The target was SH2 domain-containing protein 3C from Percomorphaceae.

Target sequence: MTFKFSKDKFWLEPPSENLKKQLDDELRLSGTNLKSHAWYHGPVPWEVAESLVVNHGEFLIRDSRSNHGDFVLTCHWQQKTLHFLIRRTVLQSSETYTRVQYSLEEEAFDSLPALVHFYVGSKAALTQWSGAQIHRPINRTLPLSYLDTAFGTIIGTPSSHGDSLCGQLRMCHRSPASIHKGADLNRDQDETPQAAAGESFLSTPYNIYNLDF

Starting nanobody sequence: QVQLQQSGGGLVQAGGSLRLSCAASGRGWSIDKTGWFRQAPGKEREFVGGIDLRDNSTTYADSVRGRFTISRDDAKATVYLQMNSLKPEDTAVYYCATIATYSDDTDKWQRNIWGQGTQVTVSS

Backbone model:
Amino acid sequence: MTFKFSKDKFWLEPPSENLKKQLDDELRLSGTNLKSHAWYHGPVPWEVAESLVVNHGEFLIRDSRSNHGDFVLTCHWQQKTLHFLIRRTVLQSSETYTRVQYSLEEEAFDSLPALVHFYVGSKAALTQWSGAQIHRPINRTLPLSYLDTAFGTIIGTPSSHGDSLCGQLRMCHRSPASIHKGADLNRDQDETPQAAAGESFLSTPYNIYNLDF
Amino acid sequence: QVQLQQSGGGLVQAGGSLRLSCAASGRGWSIDKTGWFRQAPGKEREFVGGIDLRDNSTTYADSVRGRFTISRDDAKATVYLQMNSLKPEDTAVYYCATIATYSDDTDKWQRNIWGQGTQVTVSS
């Protein structure tokens, strides 16, 4: 329920301070939790990822939307943006234990942080064919809790398929309009921020996803 | 999943020829490119040559240019490496690899898939 108020751009935008706290909380999680790694961008779409990795050797990790449970390493190499599927493979599963590995090609790792650490530290090619390396992570500046809402699986993963509210699918697609309400002039007027927003970049890192801009 | 099965290696005298095959099978993603790599004992795996299956363009390492030729047979889902004028320094395990790709409005990615390797030995 976060709004910009249009009257003038002096209105604060509450979510940015709250979002910073949420991001900080995520980044303080244990290093074994993927959310603690700022180079993980969760459900960010491939087009947005391409706009983020723009200099040679930059990279990020995102979810695969076509292969649930897998991840994609998006990087920039020699004036091209490349997307490498990281396959998750279950090696062993029991009632109390599941071991998985992650791989880009032949080398396998027990976690995504381990995979990233290896390739950044060794400068090894991600694949023999591409020769691509990763040098510098592009870190997220918004929490995954926000990104999940903005880009996440509103399409409903199969796990709750039949009862998804998107069983009333059109409403989900149109929700935009039907919801929201408070919507008045007030709310709309805009802006932006825009100015401000622009400067949110203070430095670049603040909203690197170009959302709403 | 795409799987790659290699064949055609063996022992040959210097100056001779061999043809390696890389047959793709299985269900899976689109196959855009196929390449050949080789690894001699104690050395790093190196690129030999490749073909872009979308437009038939080929690329070769300098060490084999003019001696090796890549071709394809789509009916058999097979890519070939014709090796002529073989030299002892061509002795290696040869691998084919393919780039499987996915690209639509929801996602975009690629992944390399490797064949099992085939030994080529060139004796003097």

All structures and binding effects described here were computed, not measured.

The first step made two changes in the binder's CDR3, K108L and N112G, and predicted affinity turned out far lower. Lys108 had formed a salt bridge with target Glu50 and rested against Trp46 and His83, while binder Asn112 had hydrogen-bonded to target Glu105. The variant could not be placed reliably on the target. Losing these polar side chains was a plausible cause, though their shares could not be separated. The starting design remained the parent sequence, the one on which the next change was made.

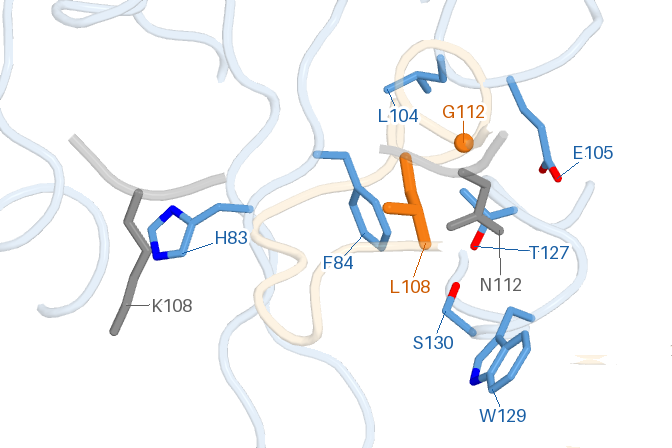
K108L and N112G are overlaid on the earlier pose near target His83, Glu105 and Thr127, with old side chains gray, new ones orange and target residues blue. Each close-up shows one of several predicted models, with close polar atoms joined by dashes; the text goes by what most predictions agree on, which may be fewer bonds.

For the variant with T34H in CDR1 and Y102E in CDR3, predicted affinity fell sharply. Thr34 had only grazed target Trp129, and binder Tyr102 had leaned on target Ser66. No dependable binding mode emerged, so either the bulkier histidine or the exchange of an aromatic ring for a negative charge could have been responsible.

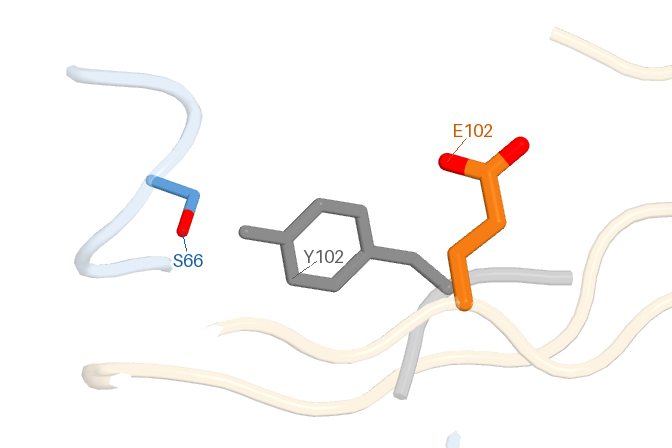
Y102E is shown with target Ser66.

Following D107P in CDR3, the modelled complex showed severely impaired binding. Asp107 had formed a salt bridge with target Arg62 and hydrogen bonds to the target's Ser64 and Ser66 side chains and Arg65 and Ser66 backbone. Proline offers neither a charge nor a side-chain acceptor, and it constrains the backbone, which probably explained why no convincing pose was found.

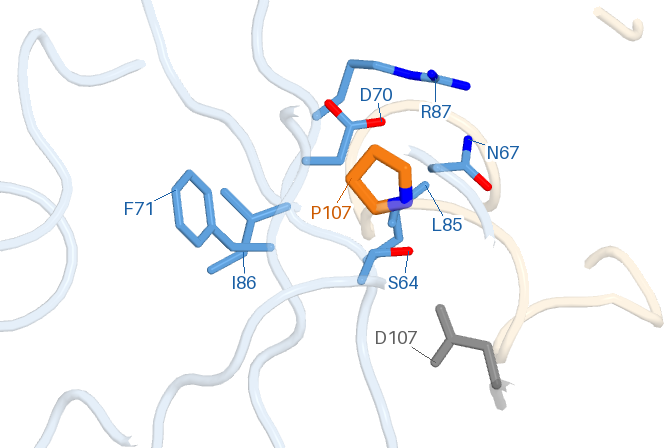
D107P is overlaid on the earlier pose with target Ser64, Asn67, Asp70 and Leu85.

Combining D105S with D107P was also predicted to be highly unfavorable for binding. Asp105, in CDR3, had merely brushed target Trp46 and Glu47. The binder's placement was again uncertain: serine at this peripheral position did not make up for the proline, and its own effect stayed hidden.

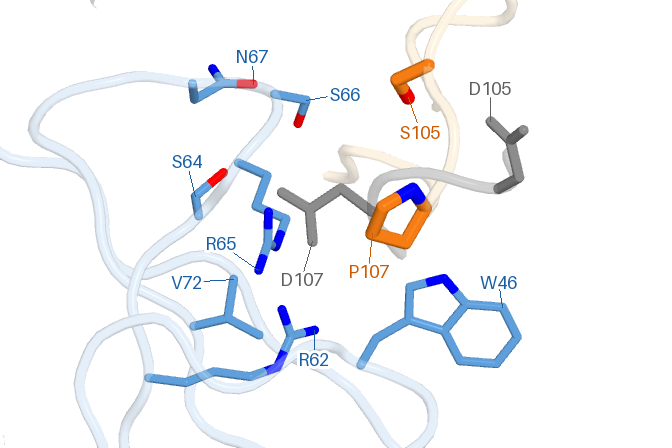
D105S and D107P are overlaid on the earlier pose near target Trp46, Arg62 and Ser64 to Asn67.

The form carrying K33F in CDR1 and K108Q performed far worse than the parent sequence in the predictions. Phe33 lay against target Trp129, as the lysine had. Binder Gln108 kept the packing on target Trp46 and His83 and the backbone hydrogen bond to Arg62, but lost the salt bridge to Glu50. The binder also moved, and its Asp104 lost a backbone hydrogen bond to target Trp46. Together with the first step, this suggested that position 108 needed its positive charge, although neither step changed it alone.

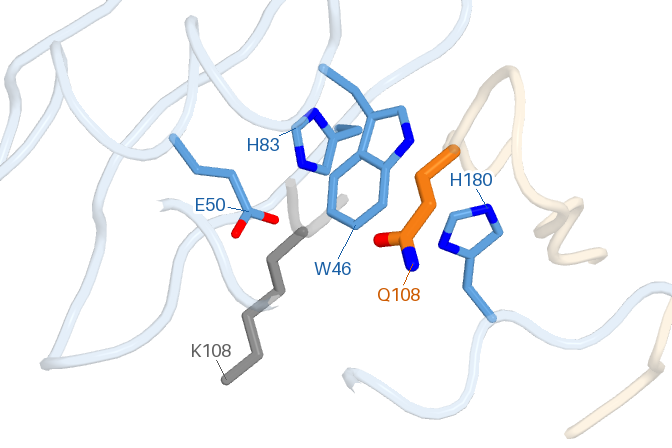
K108Q is shown near target Trp46, Glu50 and His83, with the old binder overlaid on the new pose.

Computed affinity following Q110L and R111N in CDR3 turned out far lower. Gln110 had paired its backbone with target strand residues His83 and Leu85 and rested on Phe84. Binder Arg111 had lain along target Leu85 and hydrogen-bonded to the target backbone at Ser103 and Leu104. The variant had no trustworthy pose. Any relief from removing a positive charge near target Arg87 was apparently outweighed, perhaps because asparagine lacked arginine's reach.

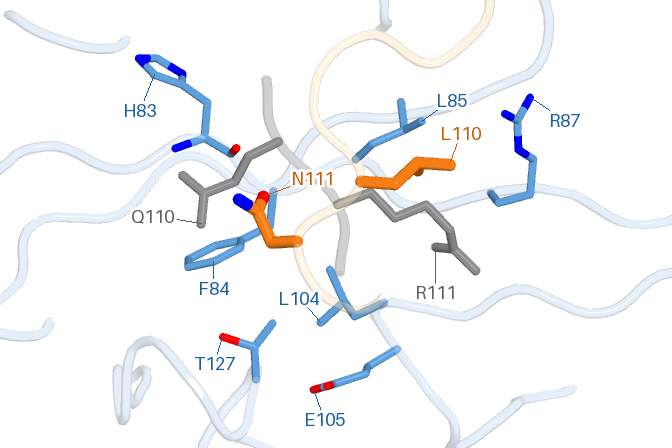
Q110L and R111N are overlaid on the earlier pose near target His83, Phe84, Leu85 and Arg87.

For the variant with W29Y in CDR1 and S103Y in CDR3, predicted affinity rose. Neither original residue had made a lasting contact, and Tyr29 made none either. Tyr103, however, reached Trp46 on a target helix. Adding an aromatic ring against this tryptophan was the likelier source of the gain, though an indirect effect of Tyr29 remained possible. Both changes entered the parent sequence.

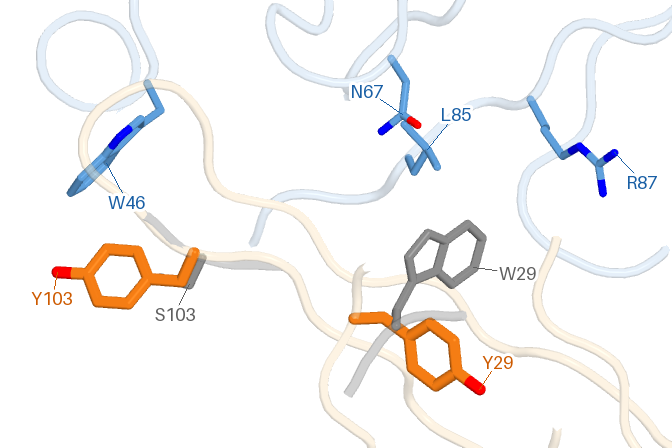
S103Y and W29Y are shown with target Trp46, Asn67, Leu85 and Arg87.

Following S30R in CDR1 and N112T, the complex showed improved predicted binding. Position 30 had no stable contact before or after. Thr112 kept a hydrogen bond to target Glu105 and added one through its backbone, but gave up the asparagine's packing on target Glu105 and Thr127. Binder framework residue Trp114 also lost its hold on target Glu105. This mixed exchange did not clearly explain the gain. Both changes were carried forward.

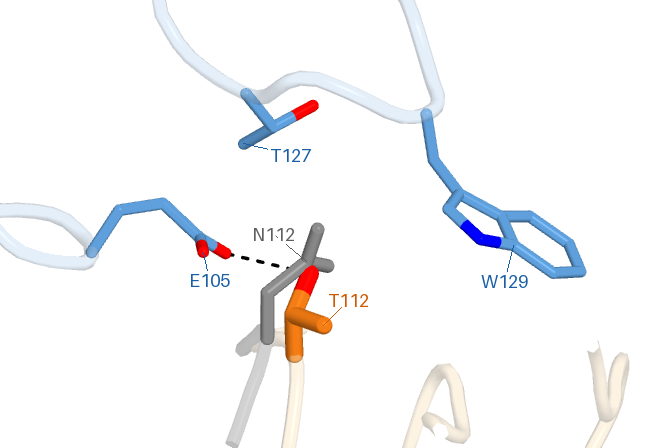
N112T is shown with target Glu105, Thr127 and Trp129.

The CDR3 pair W109R and T112M was strongly unfavorable for modelled binding. Trp109 had hydrogen-bonded to target Ser66 and nestled against Asn67, Val72, His83 and Leu85, and binder Thr112 had bonded to target Glu105. No reliable complex was obtained. A flexible, charged arginine was probably a poor substitute for a broad ring on this partly hydrophobic patch, but the methionine may have contributed.

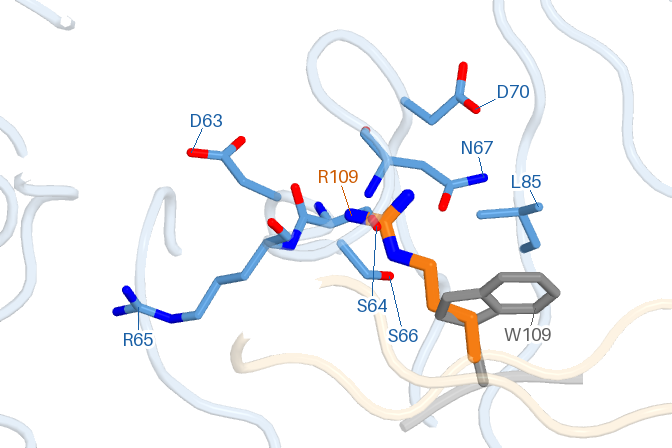
W109R is overlaid on the earlier pose near target Ser66, Asn67, Asp70 and Leu85.

The Y102R form was predicted to perform about on a par with the parent sequence. Arginine rested on target Ser66 just as tyrosine had, suggesting that the ring was dispensable. As the binder shifted, its Thr106 met target Arg65 and Ser66, and its Trp114 replaced Thr112 in hydrogen bonding to target Glu105. The change was not kept.

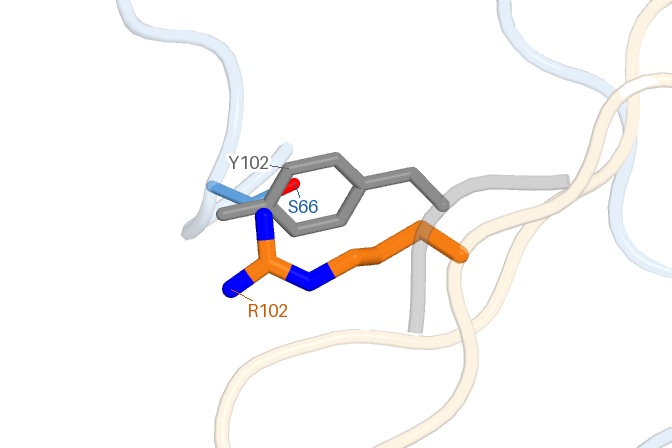
Y102R is shown beside target Ser66, with the old binder overlaid on the new pose.

Predicted affinity following D107Q turned out far lower. Glutamine can form hydrogen bonds, but it is neutral and longer than aspartate, and the variant found no well-defined pose. Polarity alone seemed insufficient for the site formed by target Arg62 and the Ser64 to Ser66 loop.

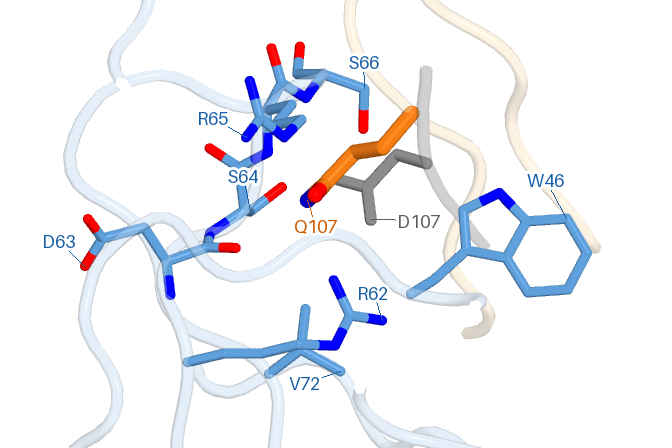
D107Q is overlaid on the earlier pose near target Arg62, Ser64, Arg65 and Ser66.

For the D107T variant, computed affinity likewise fell steeply. Threonine is short and polar, yet it cannot form the salt bridge with target Arg62, and the binder's position was again unresolved. Proline, glutamine and threonine all lacked the carboxylate, making its loss the simplest shared explanation.

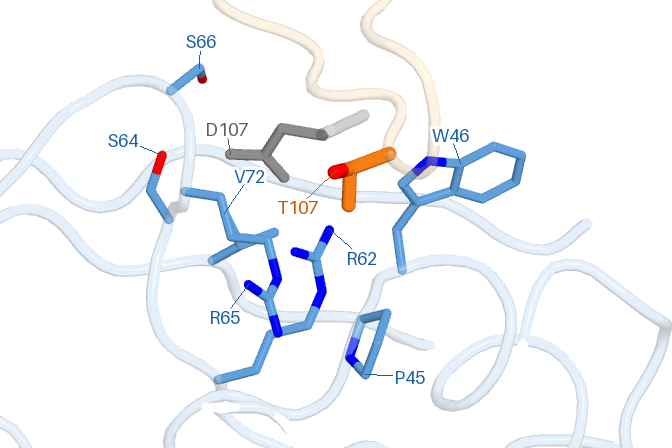
D107T is overlaid on the earlier pose near target Trp46, Arg62, Ser64 and Ser66.

Following D104I in CDR3, the complex showed greatly impaired predicted binding. Asp104 had bonded to target Trp46 through its backbone, which isoleucine could in principle also do, so the contacts did not explain the absence of a credible pose. The aspartate may have supported a loop shape that a branched, hydrophobic residue disturbed.

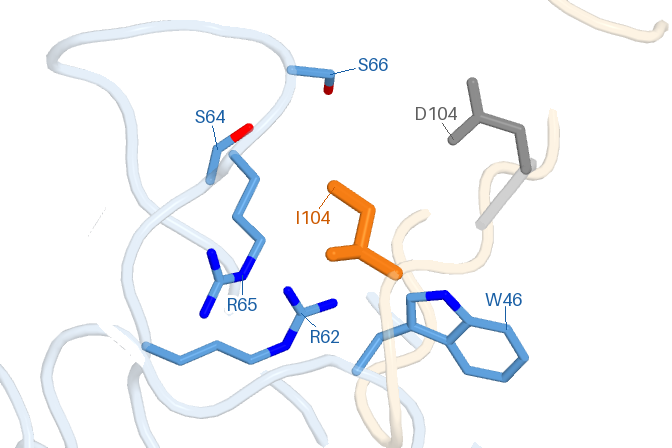
D104I is overlaid on the earlier pose near target Trp46, Arg62 and Arg65.

G35M in CDR1 together with T112V was predicted to be very unfavorable for binding. Met35 pressed on target Trp129, which glycine had hardly reached. Binder Val112 and Gln110 also met that tryptophan, and Val112 kept the backbone hydrogen bond to target Glu105 but lost the side-chain one. In the shifted pose, binder Lys33 and framework Phe37 left target Trp129, and Phe37 left target Gln128 too. The new packing appeared to displace existing contacts rather than add to them.

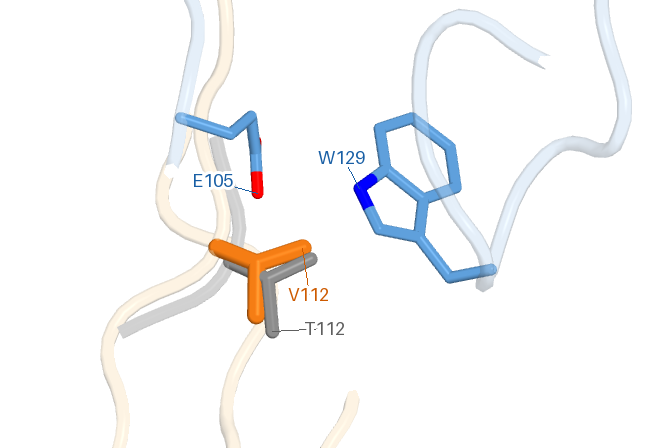
T112V is shown with target Glu105 and Trp129, with the old binder overlaid on the new pose.

The form with I99V in CDR3 performed better than the parent sequence in the predictions. Valine, one carbon smaller, still touched target Trp129. The binder resettled so that its Gln1 hydrogen-bonded to target Arg87 and its Trp114 regained packing and a hydrogen bond with target Glu105, while its Thr112 let go of that glutamate. The trim may have allowed a better overall fit, and it joined the parent sequence.

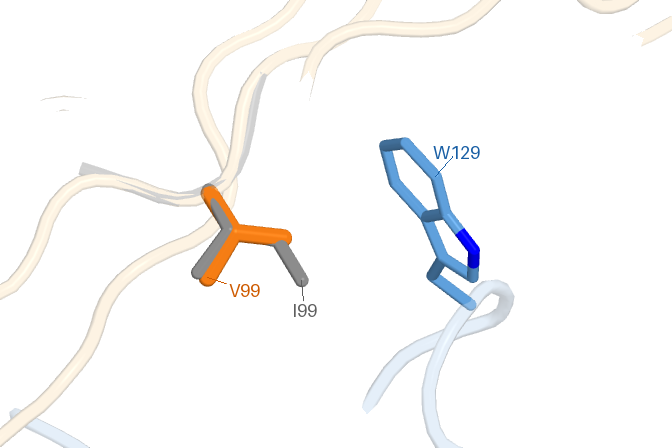
I99V is shown beside target Trp129, with the old binder overlaid on the new pose.

Modelled affinity following I31G in CDR1 and D104E turned out lower. Position 31 made no persistent contact in either form. Glu104 kept the charge but only skimmed target Trp46, and the backbone hydrogen bond passed to binder Asp105. The binder moved, breaking the bonds from its Gln1 to target Arg87 and from its framework Arg45 to target Gln128. The longer acid may have displaced CDR3, or glycine may have loosened CDR1.

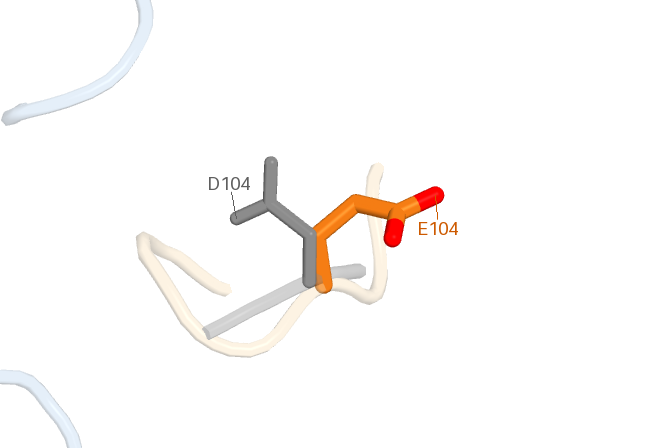
D104E is shown with the old binder overlaid on the new pose and no target residue near enough to draw.

For the CDR1 variant with K33N and G35R, predicted affinity fell. Both new side chains lay against target Trp129, but the pose changed. Binder Phe37 lost its packing on target Gln128 and Trp129, and binder Arg45 lost its backbone hydrogen bond to Gln128. As with methionine, bulk at position 35 may have pushed the framework away, though neither change was tested alone.

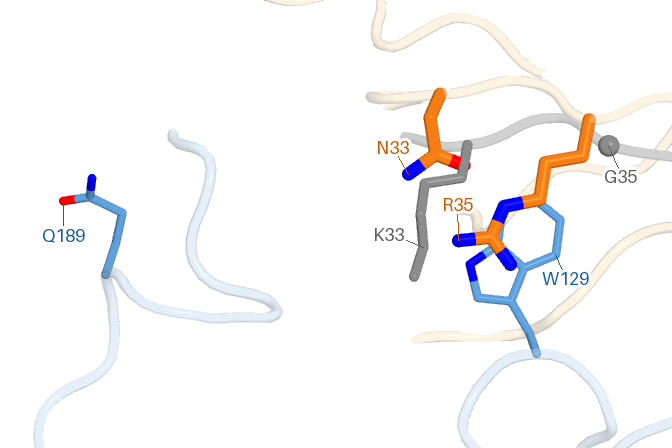
K33N and G35R are shown with target Trp129 and Gln189.

The best design overall carried W29Y, S30R, I99V, S103Y and N112T. It was predicted to bind far better than the starting nanobody, with a confidently modelled interface.

Final sequence: QVQLQQSGGGLVQAGGSLRLSCAASGRGYRIDKTGWFRQAPGKEREFVGGIDLRDNSTTYADSVRGRFTISRDDAKATVYLQMNSLKPEDTAVYYCATVATYYDDTDKWQRTIWGQGTQVTVSS

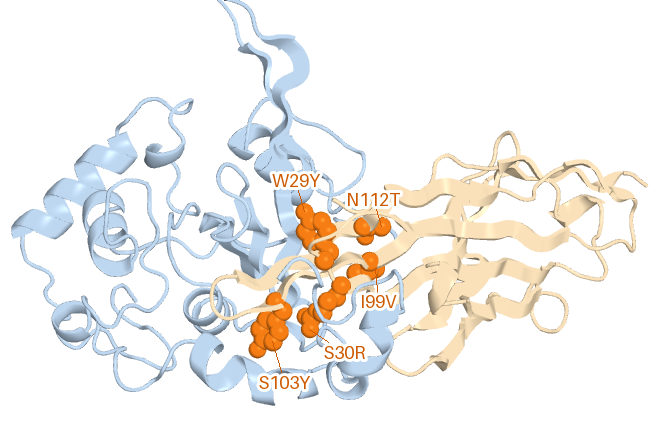
The whole final complex is shown with the target pale blue, the binder pale orange and the side chains that differ from the start as orange spheres.

The predictions favored a binder anchored by CDR3 residues 107 to 111. The clearest preference was for aspartate at 107, facing target Arg62 and the adjoining loop. Paired changes also pointed to a positive Lys108 for target Glu50, an aromatic Trp109 for target Val72, His83 and Leu85, and retention of Gln110 and Arg111 along the target strand. Near target Trp46, the favored binder kept Asp104 and probably benefited from an aromatic residue at 103, while position 102 accepted either tyrosine or arginine against target Ser66.

Around target Trp129, the predictions favored modest size: valine at binder position 99 and glycine at 35, with framework Phe37, Arg45, Phe47 and Trp114 engaging the target's Glu105, Glu106, Gln128 and Trp129 patch. They argued against neutral replacements for binder Asp107 and isoleucine at 104 and, less certainly, against removing the charge at 108 or adding bulk at 35.